# Fitting an antibody to a FAS1-like dehydratase domain

This site posed a mixed chemical problem: greasy and aromatic side chains lay beside charged ones, across helices, strands and loops. A binder had to cover the nonpolar surface without stranding polar groups away from water.

The target was a FAS1-like dehydratase domain-containing protein from Bacillaceae: MTQLLEGRRSEVVDITVTEQMVRDYLEVIGADMEQLHIPVTMPFIFWHKLETPWLHNAGTLVHGEQAFMTHVPLSIGSTYQCHVEVKRARTKGSMQFLEHVLEVKDGDQLMCESISTIIVIGGGSK

The starting antibody Fv was: VH: EVQLVESGGGLVQPGGSLRLSCAASGFISFILLAHWVRQAPGKGLEWVASIASFLGVIYYADSVKGRFTISADTSKNTAYLQMNSLRAEDTAVYYCARLLNLYGSFYWGQGTLVTVSS VL: DIQMTQSPSSLSASVGDRVTITCRASQSISSYLAWYQQKPGKAPKLLIYSASTLQSGVPSRFSGSRSGTDFTLTISSLQPEDFATYYCQQRYKQPRTFGQGTKVEIK

Predicted structure:
């Protein structure tokens, strides 16, 4: 199989950042709760509202590198347009290295990105 | 489908060392919040240490500070507790509680017994 | 560190009794308090988080409330499976300290 998964992307989903969502996230990551704020890591959890069907039958998944970029801070109460795309794919032996970028947008404005390398072990085809 | 397996407990002399492991199987979470909580025989729960590796923050109870080191290896989906300079009062069942995905509840292991005696 | 003081240390009750356990924080922790149940030889089980929110699968006879830094776990009608030790834990600040526990025994 010579086909790469590069360029696969989810549908765009509207995600509202609620106060409860921020509280729940801060509590589960062990942050101090004195002052609510949106951590730069929080956009990763938006993935649970996105579909990535190319991962469903892909073999064993390993979470590799993770990075975050914040261009404009998010606001509690605001709704953002979110999707995830495989920006780069490479194969080394039986492993595929898939760089997923989750983009959070307000209209045309890119607010922040969650960049996740997912390693697929043992998968051979889509 | 997710399972936590604690290991590394046992009998050790005072002043000795043990390394506890808390391994998870299943899908990997890049954010590891792990707690070690211990319970001496017939006593209550005592929080020991926490690691929020993605935030770069580590916390210890005063009773173990300087002697215990908590760490995590995300590539192995495993949290560790290195216990040095062990004392009789460290004798307890050590539980691991972990956040294995960002949307779920904590998972608890069944505990591993550490006995510190001559 | 935030100290969590439970009372009573133990109590005896009969099936059907209303049981109340209290937990006091040494400083404000907002509503970031959890209640756990532990039976002998078992890991703790989460009952209530955020002071008053029941964990999924927990019977409705369990409830939690807050007044300032005082928190209350109530069992409205004690059942045979409720004889256990109960712990509070604050989740406001690290370290997430526990209360010393309350043992509920059959009378």
């Amino acid at each position: 199989m010579t086909q790469l998964l590069e360029g696969r992307r989810s549908e765009v989903v509207d995600i509202t950042v609620t106060e409860q969502m921020v509280r729940d996230y801060l509590e589960v990551i062990g942050a101090d709760m004195e002052q609510l704020h949106i951590p730069v890591t929080m956009p990763f959890i938006f993935w649970h509202k996105l579909e990535t069907p190319w991962l469903h039958n892909a073999g064993t998944l390993v979470h590799g590198e993770q990075a975050f970029m914040t261009h404009v801070p998010l606001s509690i109460g605001s709704t953002y347009q979110c999707h995830v795309e495989v920006k780069r794919a490479r194969t080394k032996g039986s492993m595929q290295f898939l760089e997923h970028v989750l983009e959070v947008k307000d209209g045309d404005q890119l607010m922040c990105e969650s960049i996740s390398t997912i390693i697929v072990i043992g998968g051979g085809s889509k | 489908e997710v399972q936590l397996v604690e290991s590394g407990g046992g009998l050790v002399q005072p002043g000795g060392s043990l390394r506890l492991s808390c391994a998870a199987s299943g899908f990997i979470s890049f954010i590891l919040l792990a707690h070690w909580v211990r319970q001496a025989p017939g006593k209550g729960l005592e929080w020991v240490a926490s690691i929020a590796s993605f935030l770069g923050v580590i916390y210890y109870a005063d009773s173990v500070k300087g002697r215990f080191t908590i760490s995590a290896d995300t590539s192995k989906n495993t949290a560790y507790l290195q216990m040095n300079s062990l004392r009789a009062e460290d004798t307890a069942v050590y539980y691991c509680a972990r956040l294995l995905n960002l949307y779920g509840s904590f998972y608890w292991g069944q505990g591993t017994l550490v006995t510190v005696s001559s | 560190d935030i100290q969590m003081t439970q009372s009573p240390s133990s109590l005896s009750a009969s099936v059907g009794d209303r049981v109340t356990i209290t937990c006091r924080a040494s400083q404000s922790i907002s509503s970031y308090l959890a209640w756990y149940q532990q039976k002998p030889g078992k890991a703790p089980k989460l009952l209530i988080y955020s002071a008053s929110t029941l964990q999924s699968g927990v019977p409705s006879r369990f409830s939690g409330s807050r007044s300032g830094t005082d928190f209350t776990l109530t069992i409205s009608s004690l059942q045979p499976e409720d004889f256990a030790t109960y712990y509070c834990q604050q989740r406001y600040k690290q370290p997430r300290t526990f209360g010393q526990g309350t043992k509920v025994e059959i009378k």

Residues are numbered sequentially along each chain, not by an antibody convention. Every structure and binding outcome here was computed, and none was measured.

## The light chain edge and the heavy chain loops

Round 1 made light Tyr92→Asn, which likely lost on binding against the current lead, then the starting design. In CDR-L3, Tyr92 had packed on target Met33 and Glu34, with a backbone hydrogen bond to Met33. The variant could not be placed reliably; perhaps small, polar asparagine covered methionine poorly.

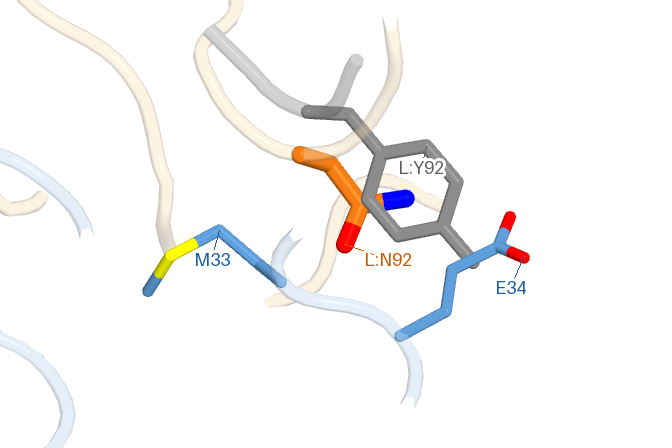
Light Tyr92→Asn near target Met33 and Glu34, with the old side chain gray, the new one orange and target residues blue. In every panel, a dashed line is a polar contact in that particular model; the text counts only contacts that most of the models share.

In round 2, the heavy Leu55→Lys, light Tyr92→Leu mutant was expected to bind less avidly than the current lead. Leu92 kept tyrosine's contacts, while Lys55 in CDR-H2 lost leucine's hold on target Ile29. A charge may have suited that greasy spot badly, though neither change was tested alone.

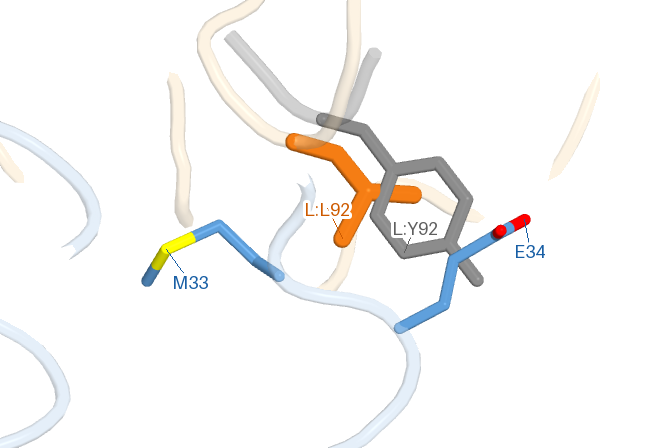
Light Tyr92→Leu near target Met33 and Glu34.

With heavy Leu33→Tyr, Phe54→Gly and Leu55→Trp plus light Arg91→Tyr in round 3, binding was likely to be far poorer. The leucines had rested on target Ile29, Phe54 on Thr41, Gln66 and Phe68, and Arg91 had formed a salt bridge with Glu27. No trustworthy pose emerged, and blame could not be divided.

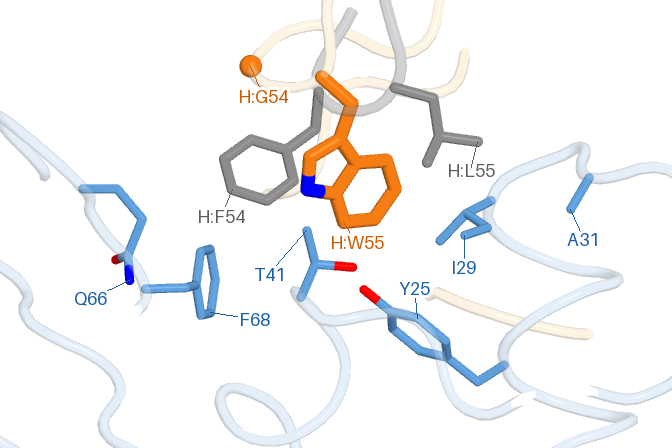
Heavy Leu55→Trp and Phe54→Gly, laid onto the earlier pose, near target Tyr25, Ile29, Ala31, Thr41, Gln66 and Phe68.

Round 4, heavy Leu99→Thr, left the predicted interaction essentially unaffected. Leucine in CDR-H3 had packed on target Val28, which threonine only grazed, suggesting that this contact mattered little. Leu99 stayed.

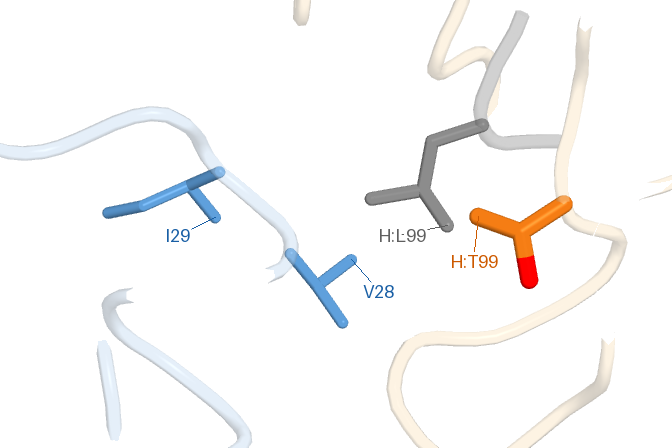
Heavy Leu99→Thr near target Val28 and Ile29.

Round 5 paired heavy Leu33→Gln with light Lys93→Asn and likely lost heavily on binding. The changes removed a nonpolar partner for target Ile29 and the charge that paired with Glu34. Either could have mattered, and the pose was uncertain.

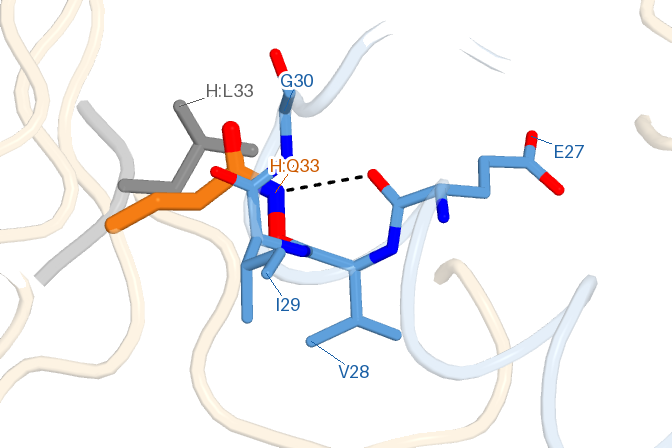
Heavy Leu33→Gln near target Glu27, Val28, Ile29 and Gly30.

The light Tyr32→Leu, Lys93→His mutant of round 6 was expected to bind far less avidly. Tyr32 in CDR-L1 had lain against target Arg23 and Met33, and Lys93 had paired with Glu34. No dependable pose was found, but leucine lacks a flat ring and histidine is mostly uncharged.

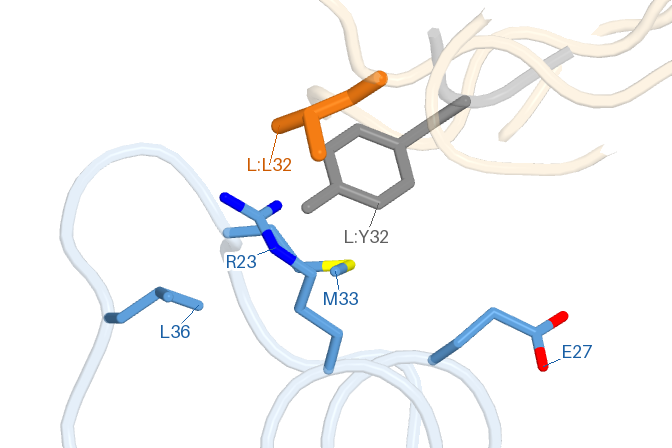
Light Tyr32→Leu near target Arg23, Glu27, Met33 and Leu36.

With light Tyr92→Trp in round 7, binding was likely to be better, and this became the current lead. Tryptophan kept the backbone bond and the packing on target Met33 and Glu34, which its broader ring may have covered more fully. Elsewhere, heavy Val57 reached target Ile29, heavy Tyr59 reached Ala31, and heavy Leu55 replaced Phe54 against Phe68.

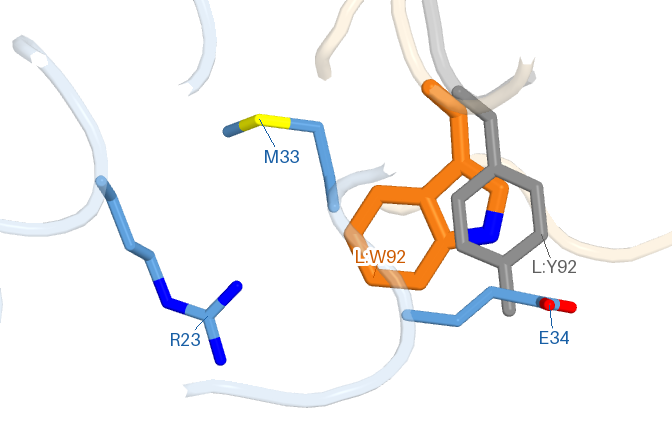
Light Tyr92→Trp near target Arg23, Met33 and Glu34.

## CDR-H3 and the target's helices

Round 8, heavy Tyr103→Phe, left the modelled interaction about the same. Tyr103 had no stable contact in the current lead, whereas phenylalanine packed on target Ile45 and His48. That packing brought no evident benefit, and tyrosine stayed.

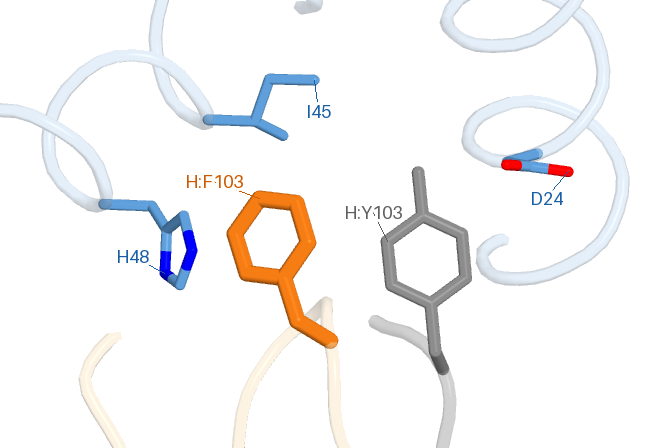
Heavy Tyr103→Phe near target Asp24, Ile45 and His48.

Round 9 combined heavy Leu33→Val with Leu102→Phe and likely won on binding. Val33 still met target Ile29. Position 102 went from touching Val28 and Ile45 to touching Tyr25, Phe44 and Ile45, plausibly good company for an aromatic ring. Heavy Phe30 also shifted onto target Thr41, Gln66 and Phe68. Both changes were carried forward, their separate effects unknown.

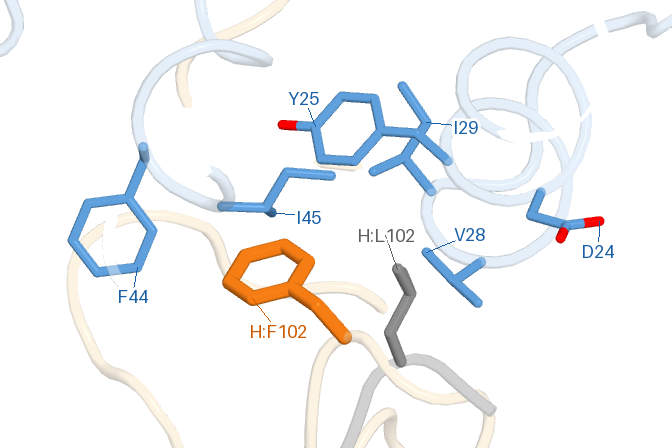
Heavy Leu102→Phe near target Asp24, Tyr25, Val28, Ile29, Phe44 and Ile45.

## Around target Glu27

In round 10, the mutant carrying heavy His35→Asn and Phe106→Met with light Tyr32→Asn and Lys93→Arg was expected to bind far less avidly. The heavy positions lost faint contacts with target Gly30 and Val28, while Arg93 preserved the Glu34 salt bridge. Asn32 hydrogen-bonded to Glu27 and still touched Met33, but gave up tyrosine's packing on Arg23 and Glu27 and its bond to Asp24. The missing ring was a plausible but unproven cause.

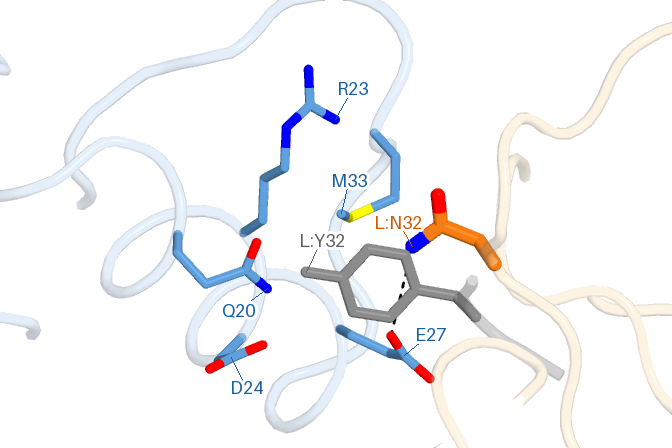
Light Tyr32→Asn near target Gln20, Arg23, Asp24, Glu27 and Met33.

With light Arg91→Val in round 11, binding was likely to be far poorer. Valine still packed on target Glu27 but could not form the salt bridge, and light Tyr32 lost its bond to Asp24. Nonpolar contact apparently could not replace charge pairing here.

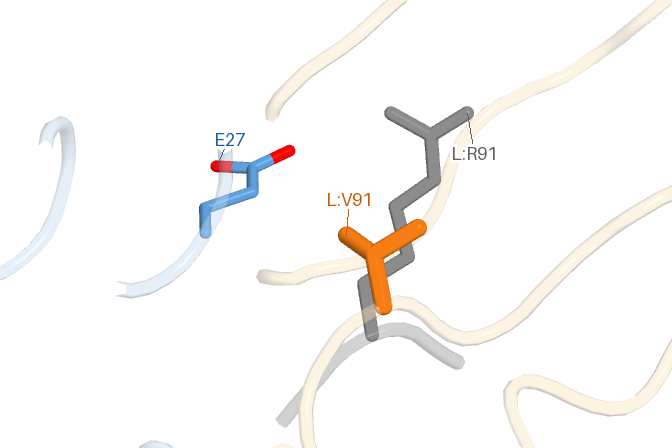
Light Arg91→Val near target Glu27.

## The heavy chain loops and target Val28 to Gly30

Round 12 made heavy Ile31→Met; the predicted interaction benefited, and the change was kept. Isoleucine in CDR-H1 had brushed target Ile29, and flexible methionine brushed Tyr25 and Thr41 as well. Such faint contacts explained little. Elsewhere, heavy Tyr59 gained a bond to the target Asp32 backbone and heavy Phe102 reached Ile29, while heavy Tyr103 lost a bond to His48.

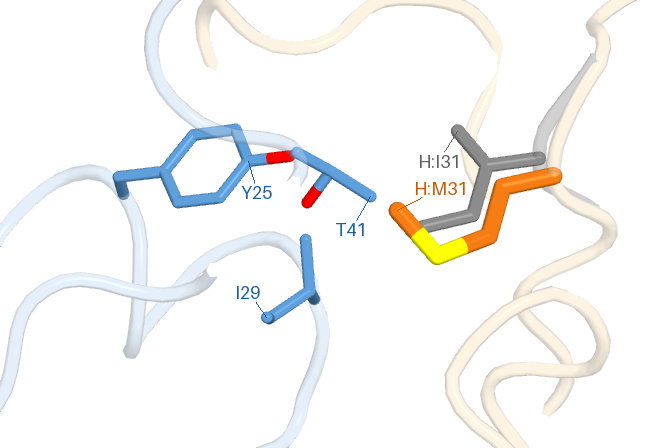
Heavy Ile31→Met near target Tyr25, Ile29 and Thr41.

Round 13 brought together heavy Ala52→Val, Tyr103→Phe and Phe106→Tyr with light Gln94→Tyr, and likely won on binding. Val52 packed on target Val28 and Ile29, where alanine had only skimmed Ile29. Phe103 gave up a bond to the Ile45 backbone but nestled among Met21, Ile45, Phe46, His48 and Lys49. Position 106 loosened on Val28. Light Tyr94 packed on target Gly30 and bonded to the Val28 backbone, where glutamine had bonded to that of Gly30.

The pose shifted too, moving heavy Phe30 onto target Trp47, Leu55 and Ile118. All four changes entered the current lead, and none could be credited alone; Phe103 had merely tied in round 8.

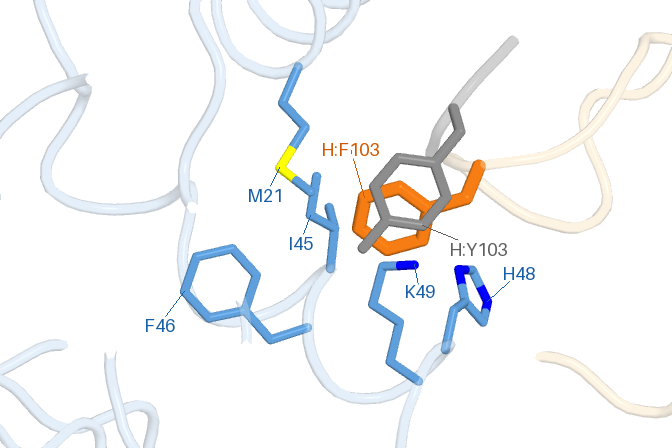
Heavy Tyr103→Phe, with the old binder laid onto the new pose, near target Met21, Ile45, Phe46, His48 and Lys49.

The light Tyr94→Trp mutant of round 14 was expected to bind less avidly. Tryptophan still covered target Gly30 but lost the bond to the Val28 backbone, suggesting that tyrosine's hydroxyl mattered more than extra ring area.

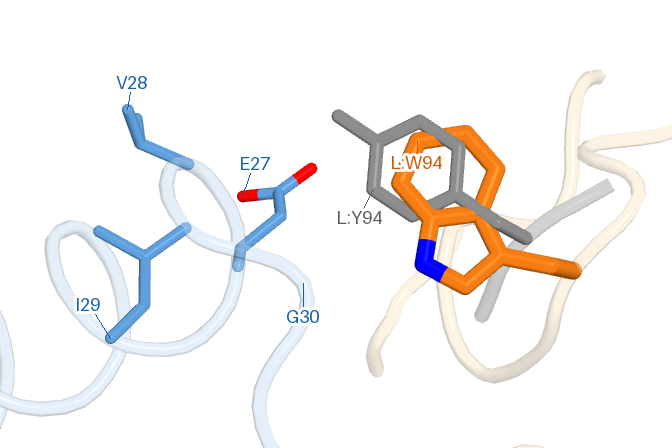
Light Tyr94→Trp near target Glu27, Val28, Ile29 and Gly30.

With heavy Val57→Ile in round 15, binding was likely to be comparable. Both side chains only grazed target Ile29, so the added carbon seemed to find nothing to fill. Valine stayed.

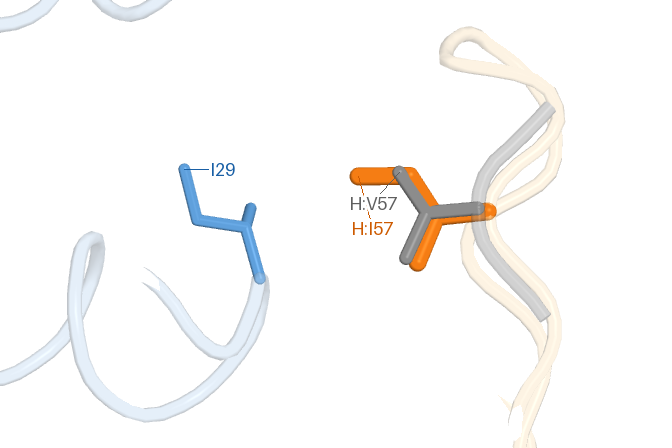
Heavy Val57→Ile near target Ile29.

Round 16 made heavy Phe103→His, and the predicted interaction suffered. Histidine just skimmed target Asp24 and Lys49, abandoning phenylalanine's packing around Met21, Ile45 and Phe46. The smaller, polar ring probably suited this largely greasy patch less well.

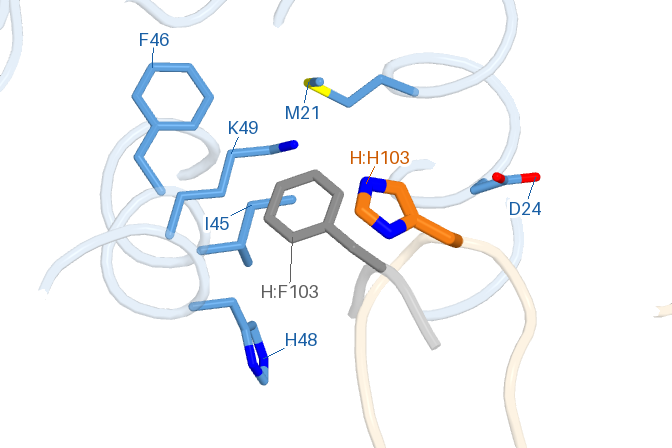
Heavy Phe103→His near target Met21, Asp24, Ile45, Phe46, His48 and Lys49.

## The interface as a whole

The best design came from round 13, with a confidently modelled interface and far better predicted binding than the start. It carried heavy Met31, Val33, Val52, Phe102, Phe103 and Tyr106, with light Trp92 and Tyr94.

Its sequence was: VH: EVQLVESGGGLVQPGGSLRLSCAASGFISFMLVAHWVRQAPGKGLEWVASIVSFLGVIYYADSVKGRFTISADTSKNTAYLQMNSLRAEDTAVYYCARLLNFFGSYYWGQGTLVTVSS VL: DIQMTQSPSSLSASVGDRVTITCRASQSISSYLAWYQQKPGKAPKLLIYSASTLQSGVPSRFSGSRSGTDFTLTISSLQPEDFATYYCQQRWKYPRTFGQGTKVEIK

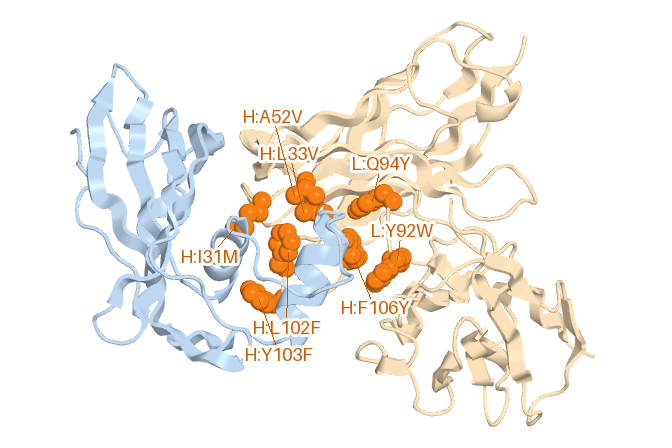
The final complex, with the target pale blue, the binder pale orange and side chains differing from the start as orange spheres.

The predictions favored nonpolar heavy chain residues over the target's greasy surface: aromatic rings at 102 and 103 around target Tyr25, Ile45 and Phe46, methionine at 31 beside Phe44 and Trp47, and valines at 33 and 52 by Val28. Heavy Phe30, never varied, covered target Trp47 and Ile118. On the light chain, they favored tryptophan at 92 over target Met33, tyrosine at 94 for the Val28 backbone, and arginine at 91 beside Glu27, although the final model showed only packing there.

They disfavored valine at light 91, asparagine at light 92, tryptophan at light 94 and histidine at heavy 103. On weaker evidence from combined changes, they also argued against removing the light Tyr32 ring or Lys93 charge, or putting polar side chains at heavy 33 and 55.